Fitting a nanobody to a mixed helical surface from Proteus

A surface that mixes greasy and charged side chains asks two things of a binder. It has to cover the hydrophobic parts closely enough to displace water, and it has to offer a polar partner to any charge it buries along the way. The site studied here, on a DUF2786 domain-containing protein from Proteus, posed that problem on a largely helical face, with methionine, leucine and aromatic rings lying among glutamates and arginines.

The target sequence, which may be one domain of the protein, was: MNEKDRAIIKLKKLMVLAERASNENEASNAFSKARAFMKKHNISLSEIYNPISNDNEQQTREEQHRREEQQRIEEQRKI

The starting nanobody was: EVQLVESGGGVVQPGGSLRLSCVASRITSPLYIMAWYRQTPGNQRDWLATISINEITGYADSVKGRFTVSRDNAKNTVYLQMNSLRPEDTALYYCRDILFDYWGQGTLVTVSS

Predicted starting complex, target first:
Amino acid sequence: MNEKDRAIIKLKKLMVLAERASNENEASNAFSKARAFMKKHNISLSEIYNPISNDNEQQTREEQHRREEQQRIEEQRKI
Amino acid sequence: EVQLVESGGGVVQPGGSLRLSCVASRITSPLYIMAWYRQTPGNQRDWLATISINEITGYADSVKGRFTVSRDNAKNTVYLQMNSLRPEDTALYYCRDILFDYWGQGTLVTVSS
Repeated sequence: MNEKDRAIIKLKKLMVLAERASNENEASNAFSKARAFMKKHNISLSEIYNPISNDNEQQTREEQHRREEQQRIEEQRKI
Repeated sequence: EVQLVESGGGVVQPGGSLRLSCVASRITSPLYIMAWYRQTPGNQRDWLATISINEITGYADSVKGRFTVSRDNAKNTVYLQMNSLRPEDTALYYCRDILFDYWGQGTLVTVSS
């Protein structure tokens, strides 16, 4: 595991803790540190929070498309 | 760079409701943590509500039970539903991307009888 991979793991932990900060000052300070850490290690937010929701949507769309194609095939079989 | 645009402000009677929207454009990364603030003349911006990409929310005591923050990630939009509005809620309302420290231009809410 290289230096950047370790930094990404540390950054994820920092951001999870920052989401649960008890007040705005703690949240702002924690995310300011996260931003500085990302810049230092050349980490983009996309590397941490890639579009998993987009991937899930793509999988859902592909599954829906497959179901629609199956329905079309079944309709062709009927006279 | 991200551009945040607030809308939905206006003039309402005390006890009324408004729904503010914050639309993000020119996005190069996910909107990880967004917040609403308000400002009256001569004062600092006051934090009101926060919502994360995981929909973890937080509220200032002054608005708990009256304001609700929500988001629609497909539309890159954050909302602030404001109920039971009072004259002291009169302010310029801003949205902010906390992680990258971007601010919108603000939308004016006036609560007066």

Every structure and binding outcome here was predicted by a computer model, not measured. Residues are numbered sequentially along each chain, with no antibody numbering scheme. A script chose the changes, always in the nanobody, and each design was built on the current lead and compared with it.

In the starting model, the nanobody's CDR1 loop lay over the target's F31 and L45, with Y32 also reaching M15 and Y49. Y32 and the CDR2 residues S52 and N54 hydrogen-bonded to target E19. Framework residues Y37 and W47 met target E24, as did R96 of CDR3, while the nanobody's L99 joined the hydrophobic patch.

The first design combined I98Q and F100Y in CDR3. I98 had rested against the target's F31, while F100 only grazed target R35, M38 and L45. The pair was predicted to weaken binding greatly, and no reliable complex emerged. Putting a polar amide beside an aromatic ring may have been costly, but the two changes could not be separated.

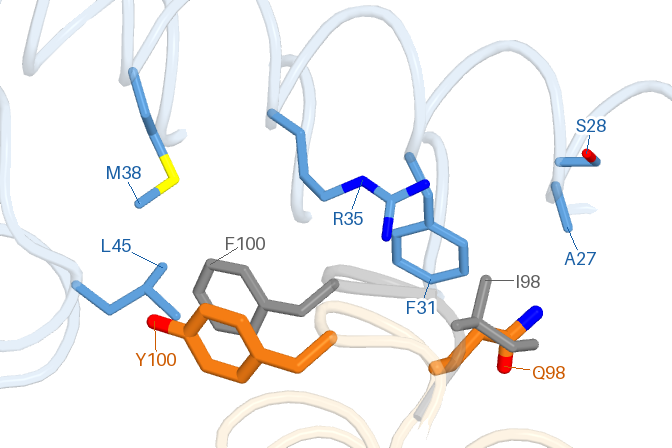
I98Q and F100Y near target F31, R35, M38 and L45, with old side chains in gray, new ones in orange and target residues in blue. Dashes in these pictures mark polar contacts in a single prediction; the text counts only contacts that most of the models share.

Next came S29Y in CDR1, where the small serine had touched the target's L45. By the model, this design was far less likely to bind. It had no dependable position on the target, so there were no contacts to show why the ring fared poorly in this background.

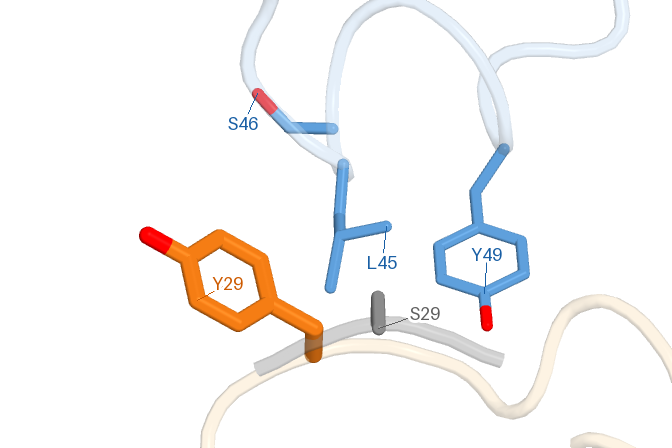
S29Y beside target L45, S46 and Y49.

R96S and L99F were tried together in CDR3. R96 had formed a salt bridge with target E24 and a hydrogen bond to S28. L99 had lain against target F31 and L45, its backbone bonded to R35. Predicted binding fell sharply, with no trustworthy pose. Losing the acid's countercharge and enlarging the leucine were both plausible causes.

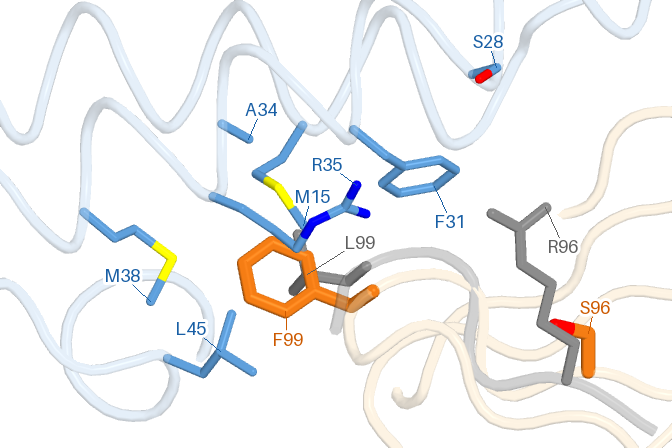
R96S and L99F with target S28, F31, R35, M38 and L45.

I98M replaced the branched isoleucine next to target F31 with a longer, flexible side chain. This was predicted to strengthen binding, and the design became the current lead. The methionine settled against target A27 and S28. Those small residues probably left a shallow space that an unbranched chain could follow more easily.

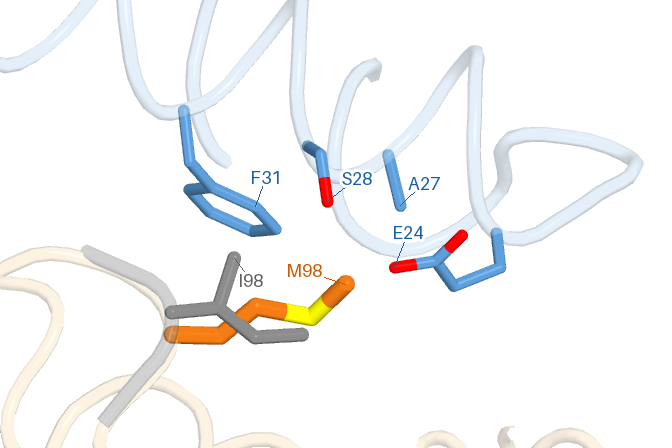
I98M near target E24, A27, S28 and F31.

The next design paired I33V in CDR1 with E55G in CDR2. I33 had touched target F31, and E55 had no lasting contact. The model judged the result less likely to bind. V33 met target E19 and F31, and the nanobody's M98 also reached F31, but S52 and N54 lost their hydrogen bonds to target E19 and I56 drew away from it. That disruption could explain the decline, though either change might have caused it.

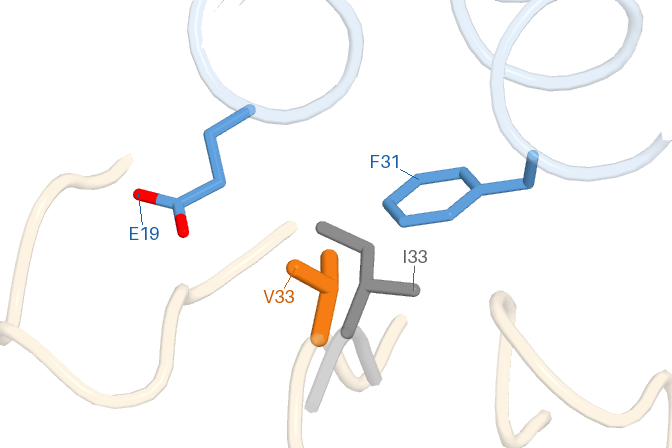
I33V beside target E19 and F31.

P30D and I33A altered two CDR1 residues, the proline lying against target L45 and Y49 and the isoleucine against F31. Predicted binding was about the same, so the lead was kept. D30 held on to target Y49 alone, and A33 still touched F31. The nanobody's M98 gained contact with F31, perhaps making up for the smaller alanine, while its Y32 lost target Y49.

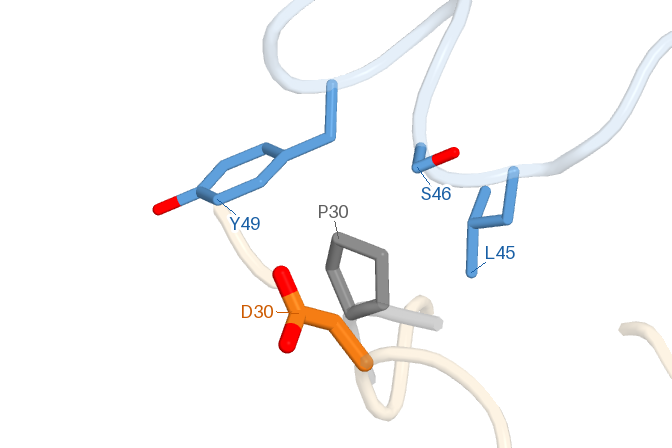
P30D near target L45, S46 and Y49.

S29Y was then combined with E55G on the M98 lead. The serine had been next to target L45, and the glutamate had no steady partner. Together they made binding much less likely, by the model, which could not place the nanobody with confidence. Glycine can loosen a loop, but nothing here singled out either change.

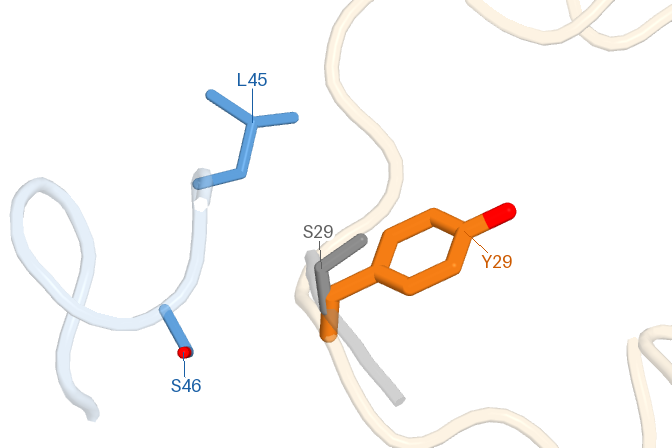
S29Y, laid onto the earlier design's pose, beside target L45 and S46.

Another design carried I56L in CDR2 and D101G in CDR3. I56 had leaned on target E19 and R20, whereas D101 just brushed R35. A large loss of binding was predicted, and no credible complex formed. The leucine's different branching might have spoiled the fit, or the glycine might have relaxed CDR3.

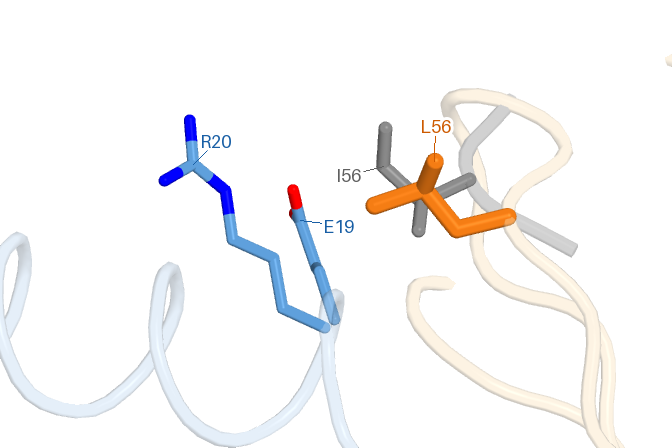
I56L against target E19 and R20.

N54R came with F100Y. The asparagine had hydrogen-bonded to target E19, and the phenylalanine now lay against target M38 and L45. The design was about as likely to bind as the lead, by the model, and was not adopted. R54 ran alongside E19 and formed a salt bridge with it, apparently a workable substitute for the hydrogen bond. Y100 bonded through the backbone to target R35, which the nanobody's L99 also pressed against, while P30 lost target Y49. Gains and losses may have cancelled.

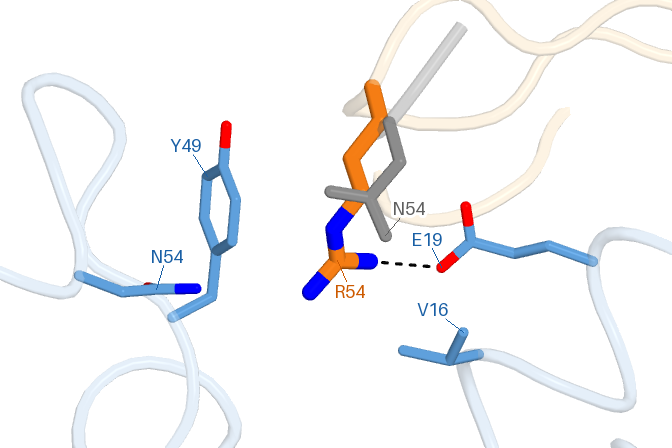
N54R near the target's V16, E19, Y49 and its own N54.

N54S, on its own, shortened the CDR2 residue that hydrogen-bonded to target E19. It was predicted to weaken binding severely, leaving no reliable pose. Serine can also donate a hydrogen bond, so the difference may have lain in the greater reach and bulk that asparagine and arginine share.

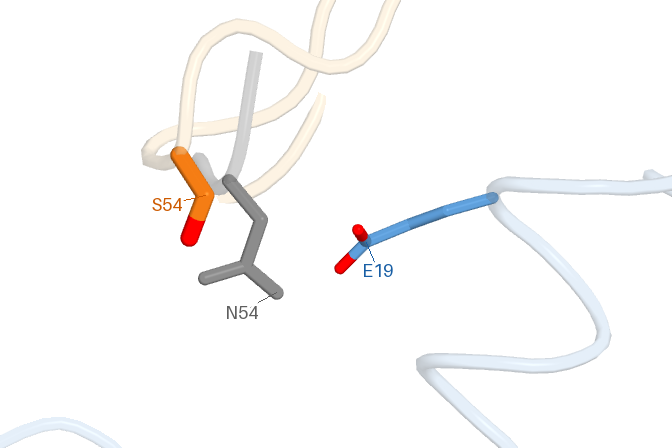
N54S beside target E19.

The following design joined N54S to F100L, changing both that partner of target E19 and the ring beside target M38 and L45. This too was far less likely to bind, by the model, and its placement was uncertain. Since N54S alone had done as much, little could be learned about the leucine.

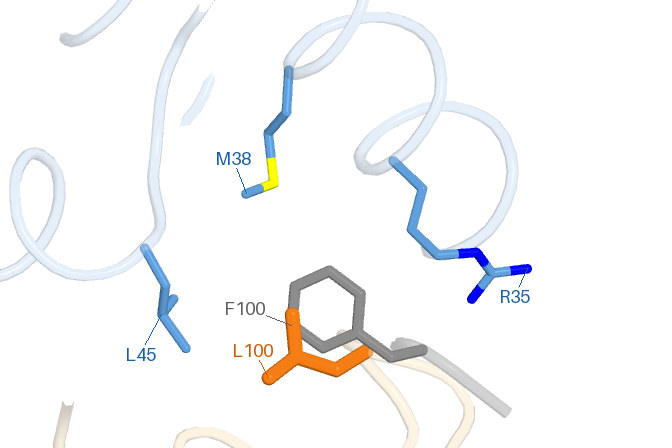
F100L near target R35, M38 and L45.

S52H in CDR2 was paired with L99V in CDR3. S52 had sat against target E19 and hydrogen-bonded to it. L99 had touched target F31, M38 and L45, with its backbone bond to R35. The prediction was for much weaker binding, without a convincing complex. Histidine may have crowded the glutamate, or valine may have fallen short of the hydrophobic patch.

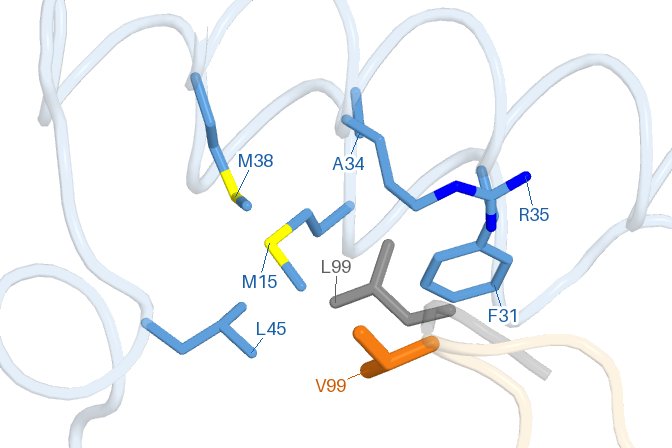
L99V among target M15, F31, A34, R35, M38 and L45.

F100V alone swapped the ring against target M38 and L45 for a small branched group. By the model, binding became far less likely, and no pose was dependable. Since tyrosine had been tolerated alongside N54R, this position seemed to need the size or flat face of an aromatic ring.

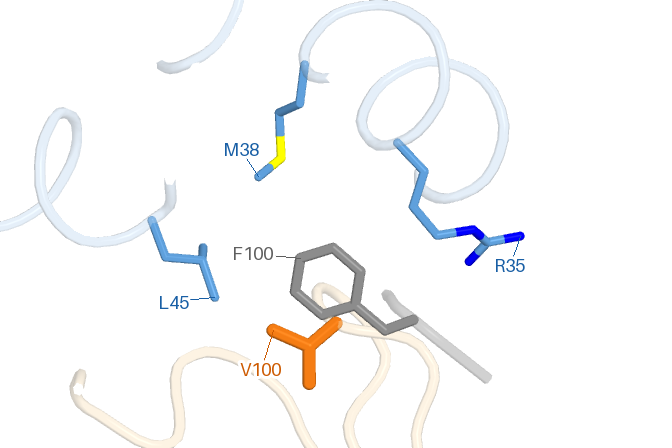
F100V near target R35, M38 and L45.

I53M changed a CDR2 residue that made only glancing contact with target Y49. It was predicted to weaken binding greatly, and the model found no secure placement. So faint a contact did not explain the result, although the isoleucine may have helped shape the loop between S52 and N54.

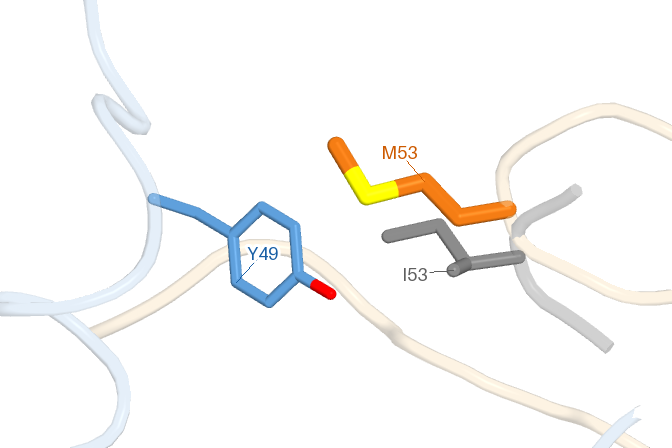
I53M beside target Y49.

Y32L replaced the CDR1 tyrosine that touched target M15, E19, F31, L45 and Y49 and hydrogen-bonded to E19. The design was much less likely to bind, by the model, with no believable complex. Leucine is greasy but has neither the broad ring nor the hydroxyl, which together probably let tyrosine serve both kinds of neighbor.

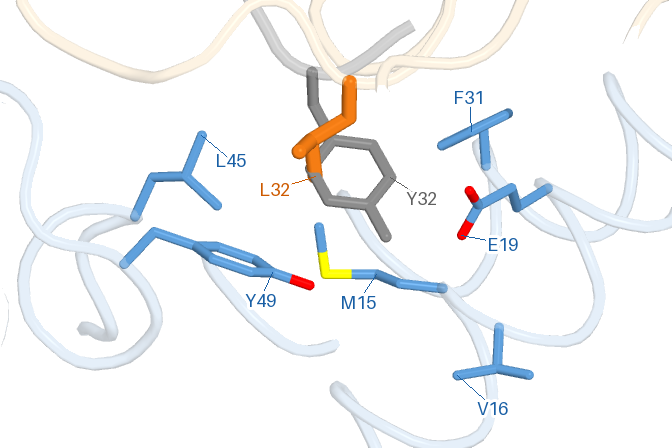
Y32L among target M15, E19, F31, L45 and Y49.

S29Y was next paired with G58K in CDR2. The serine had touched target L45, and the glycine had made no consistent contact. The combination was predicted to strengthen binding greatly and became the current lead, retaining M98. Y29 lay against target S46 and Y49, and K58 against R20, presumably through its hydrocarbon stem, since both are positively charged. The nanobody's P30 gained a backbone hydrogen bond to target Y49, while P30 and Y32 both left target L45.

CDR1 thus appeared to have shifted toward the target's Y49. Because both earlier designs with S29Y had fared poorly, the lysine may have supported a pose that accommodated the ring. G58K was never tried alone, however, so the credit belonged to the pair.

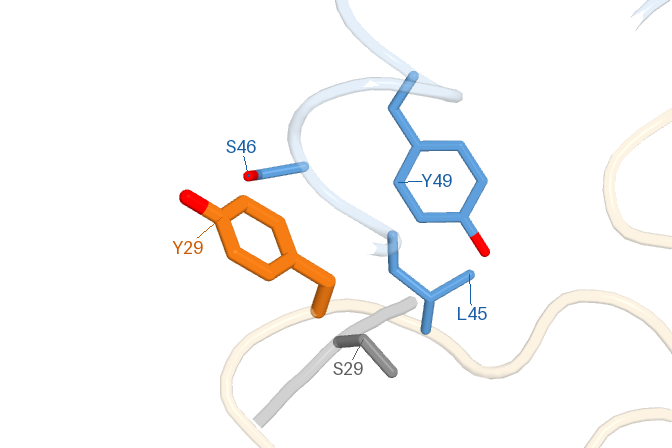
S29Y with target L45, S46 and Y49.

L99F was made on this new lead, where the leucine nestled among target M15, F31, A34, R35 and M38 and bonded through the backbone to R35. A large drop in binding was predicted. F99 kept all those contacts and added target L45, and the nanobody's K58 gained a hydrogen bond to the backbone of target A21. However, Y29 lost target Y49, N54 lay less closely against E19, and I56 lost R20. The larger ring may have levered the other loops out of place.

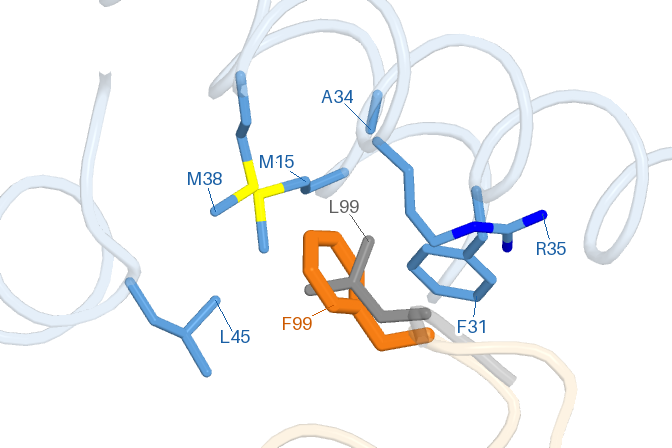
L99F among target M15, F31, A34, R35, M38 and L45.

I33V, this time alone, trimmed the CDR1 side chain touching target E19 and F31. The model rated it less likely to bind. Valine kept both neighbors, but the nanobody's Y29 moved from target S46 to L45, and Y32 and I53 lost target Y49. New hydrogen bonds from Y32 and K58 to the target backbone, at M15 and A21 respectively, did not compensate. A subtle shift in seating seemed more likely than a simple need for bulk, given that alanine had been tolerated alongside P30D.

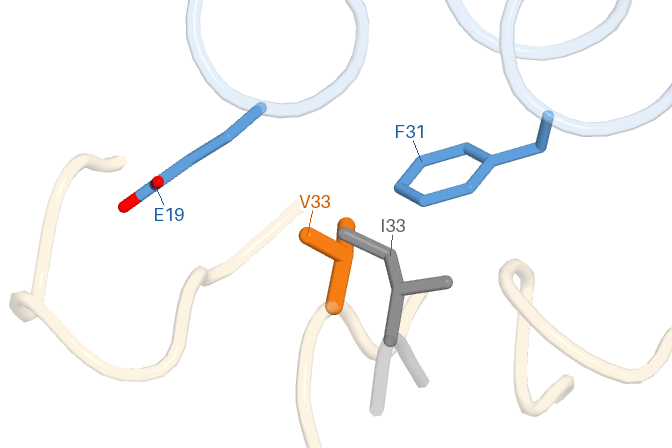
I33V between target E19 and F31.

N54S was also tested on this lead, whose asparagine both lay against target E19 and hydrogen-bonded to it. The change was predicted to weaken binding markedly. S54 kept the hydrogen bond but lost the close packing, and the nanobody's Y29 picked up target L45. As before, the result suggested that this position needed enough side chain to cover the glutamate as well as bond to it.

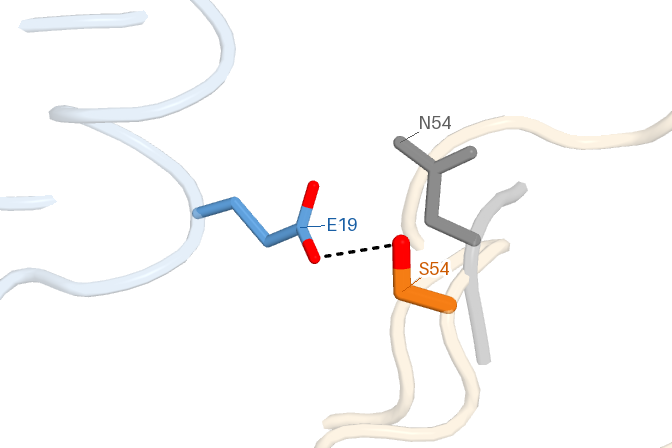
N54S next to target E19.

The best design overall carried S29Y, G58K and I98M. It had a confidently modelled interface and was predicted to be far more likely to bind than the starting nanobody.

Its sequence was: EVQLVESGGGVVQPGGSLRLSCVASRITYPLYIMAWYRQTPGNQRDWLATISINEITKYADSVKGRFTVSRDNAKNTVYLQMNSLRPEDTALYYCRDMLFDYWGQGTLVTVSS

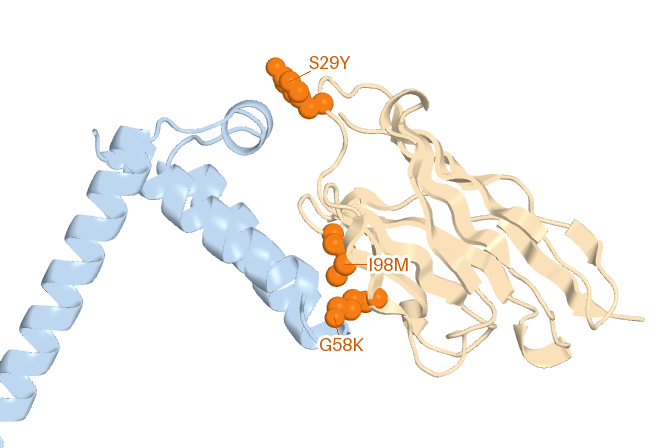
The whole final complex, with the target in pale blue, the nanobody in pale orange and the side chains that differ from the start as orange spheres.

For this target, the predictions favor a closely fitted hydrophobic center. The patch around target M15, F31, A34 and M38 was best served by the nanobody's Y32, I33 and L99, with a backbone bond from L99 to target R35 and an aromatic ring at 100 over target M38 and L45. Flexible methionine at 98 suited the small target residues A27 and S28. At the edges, the predictions favor tyrosine at 29 against target S46 and Y49, together with lysine at 58 along R20.

The target's acids called for polar partners. E19 was held by the nanobody's S52 and N54, with arginine tolerated at 54 alongside F100Y. Target E24 was met by Y37, W47 and the salt bridge from R96, though none of these was tested alone. The predictions argue against serine at 54, leucine at 32, valine at 33 or 100, methionine at 53, phenylalanine at 99, and tyrosine at 29 without its accompanying lysine. They favor side chains that fit while leaving the neighboring loops seated, since an added contact in one place could cost more elsewhere.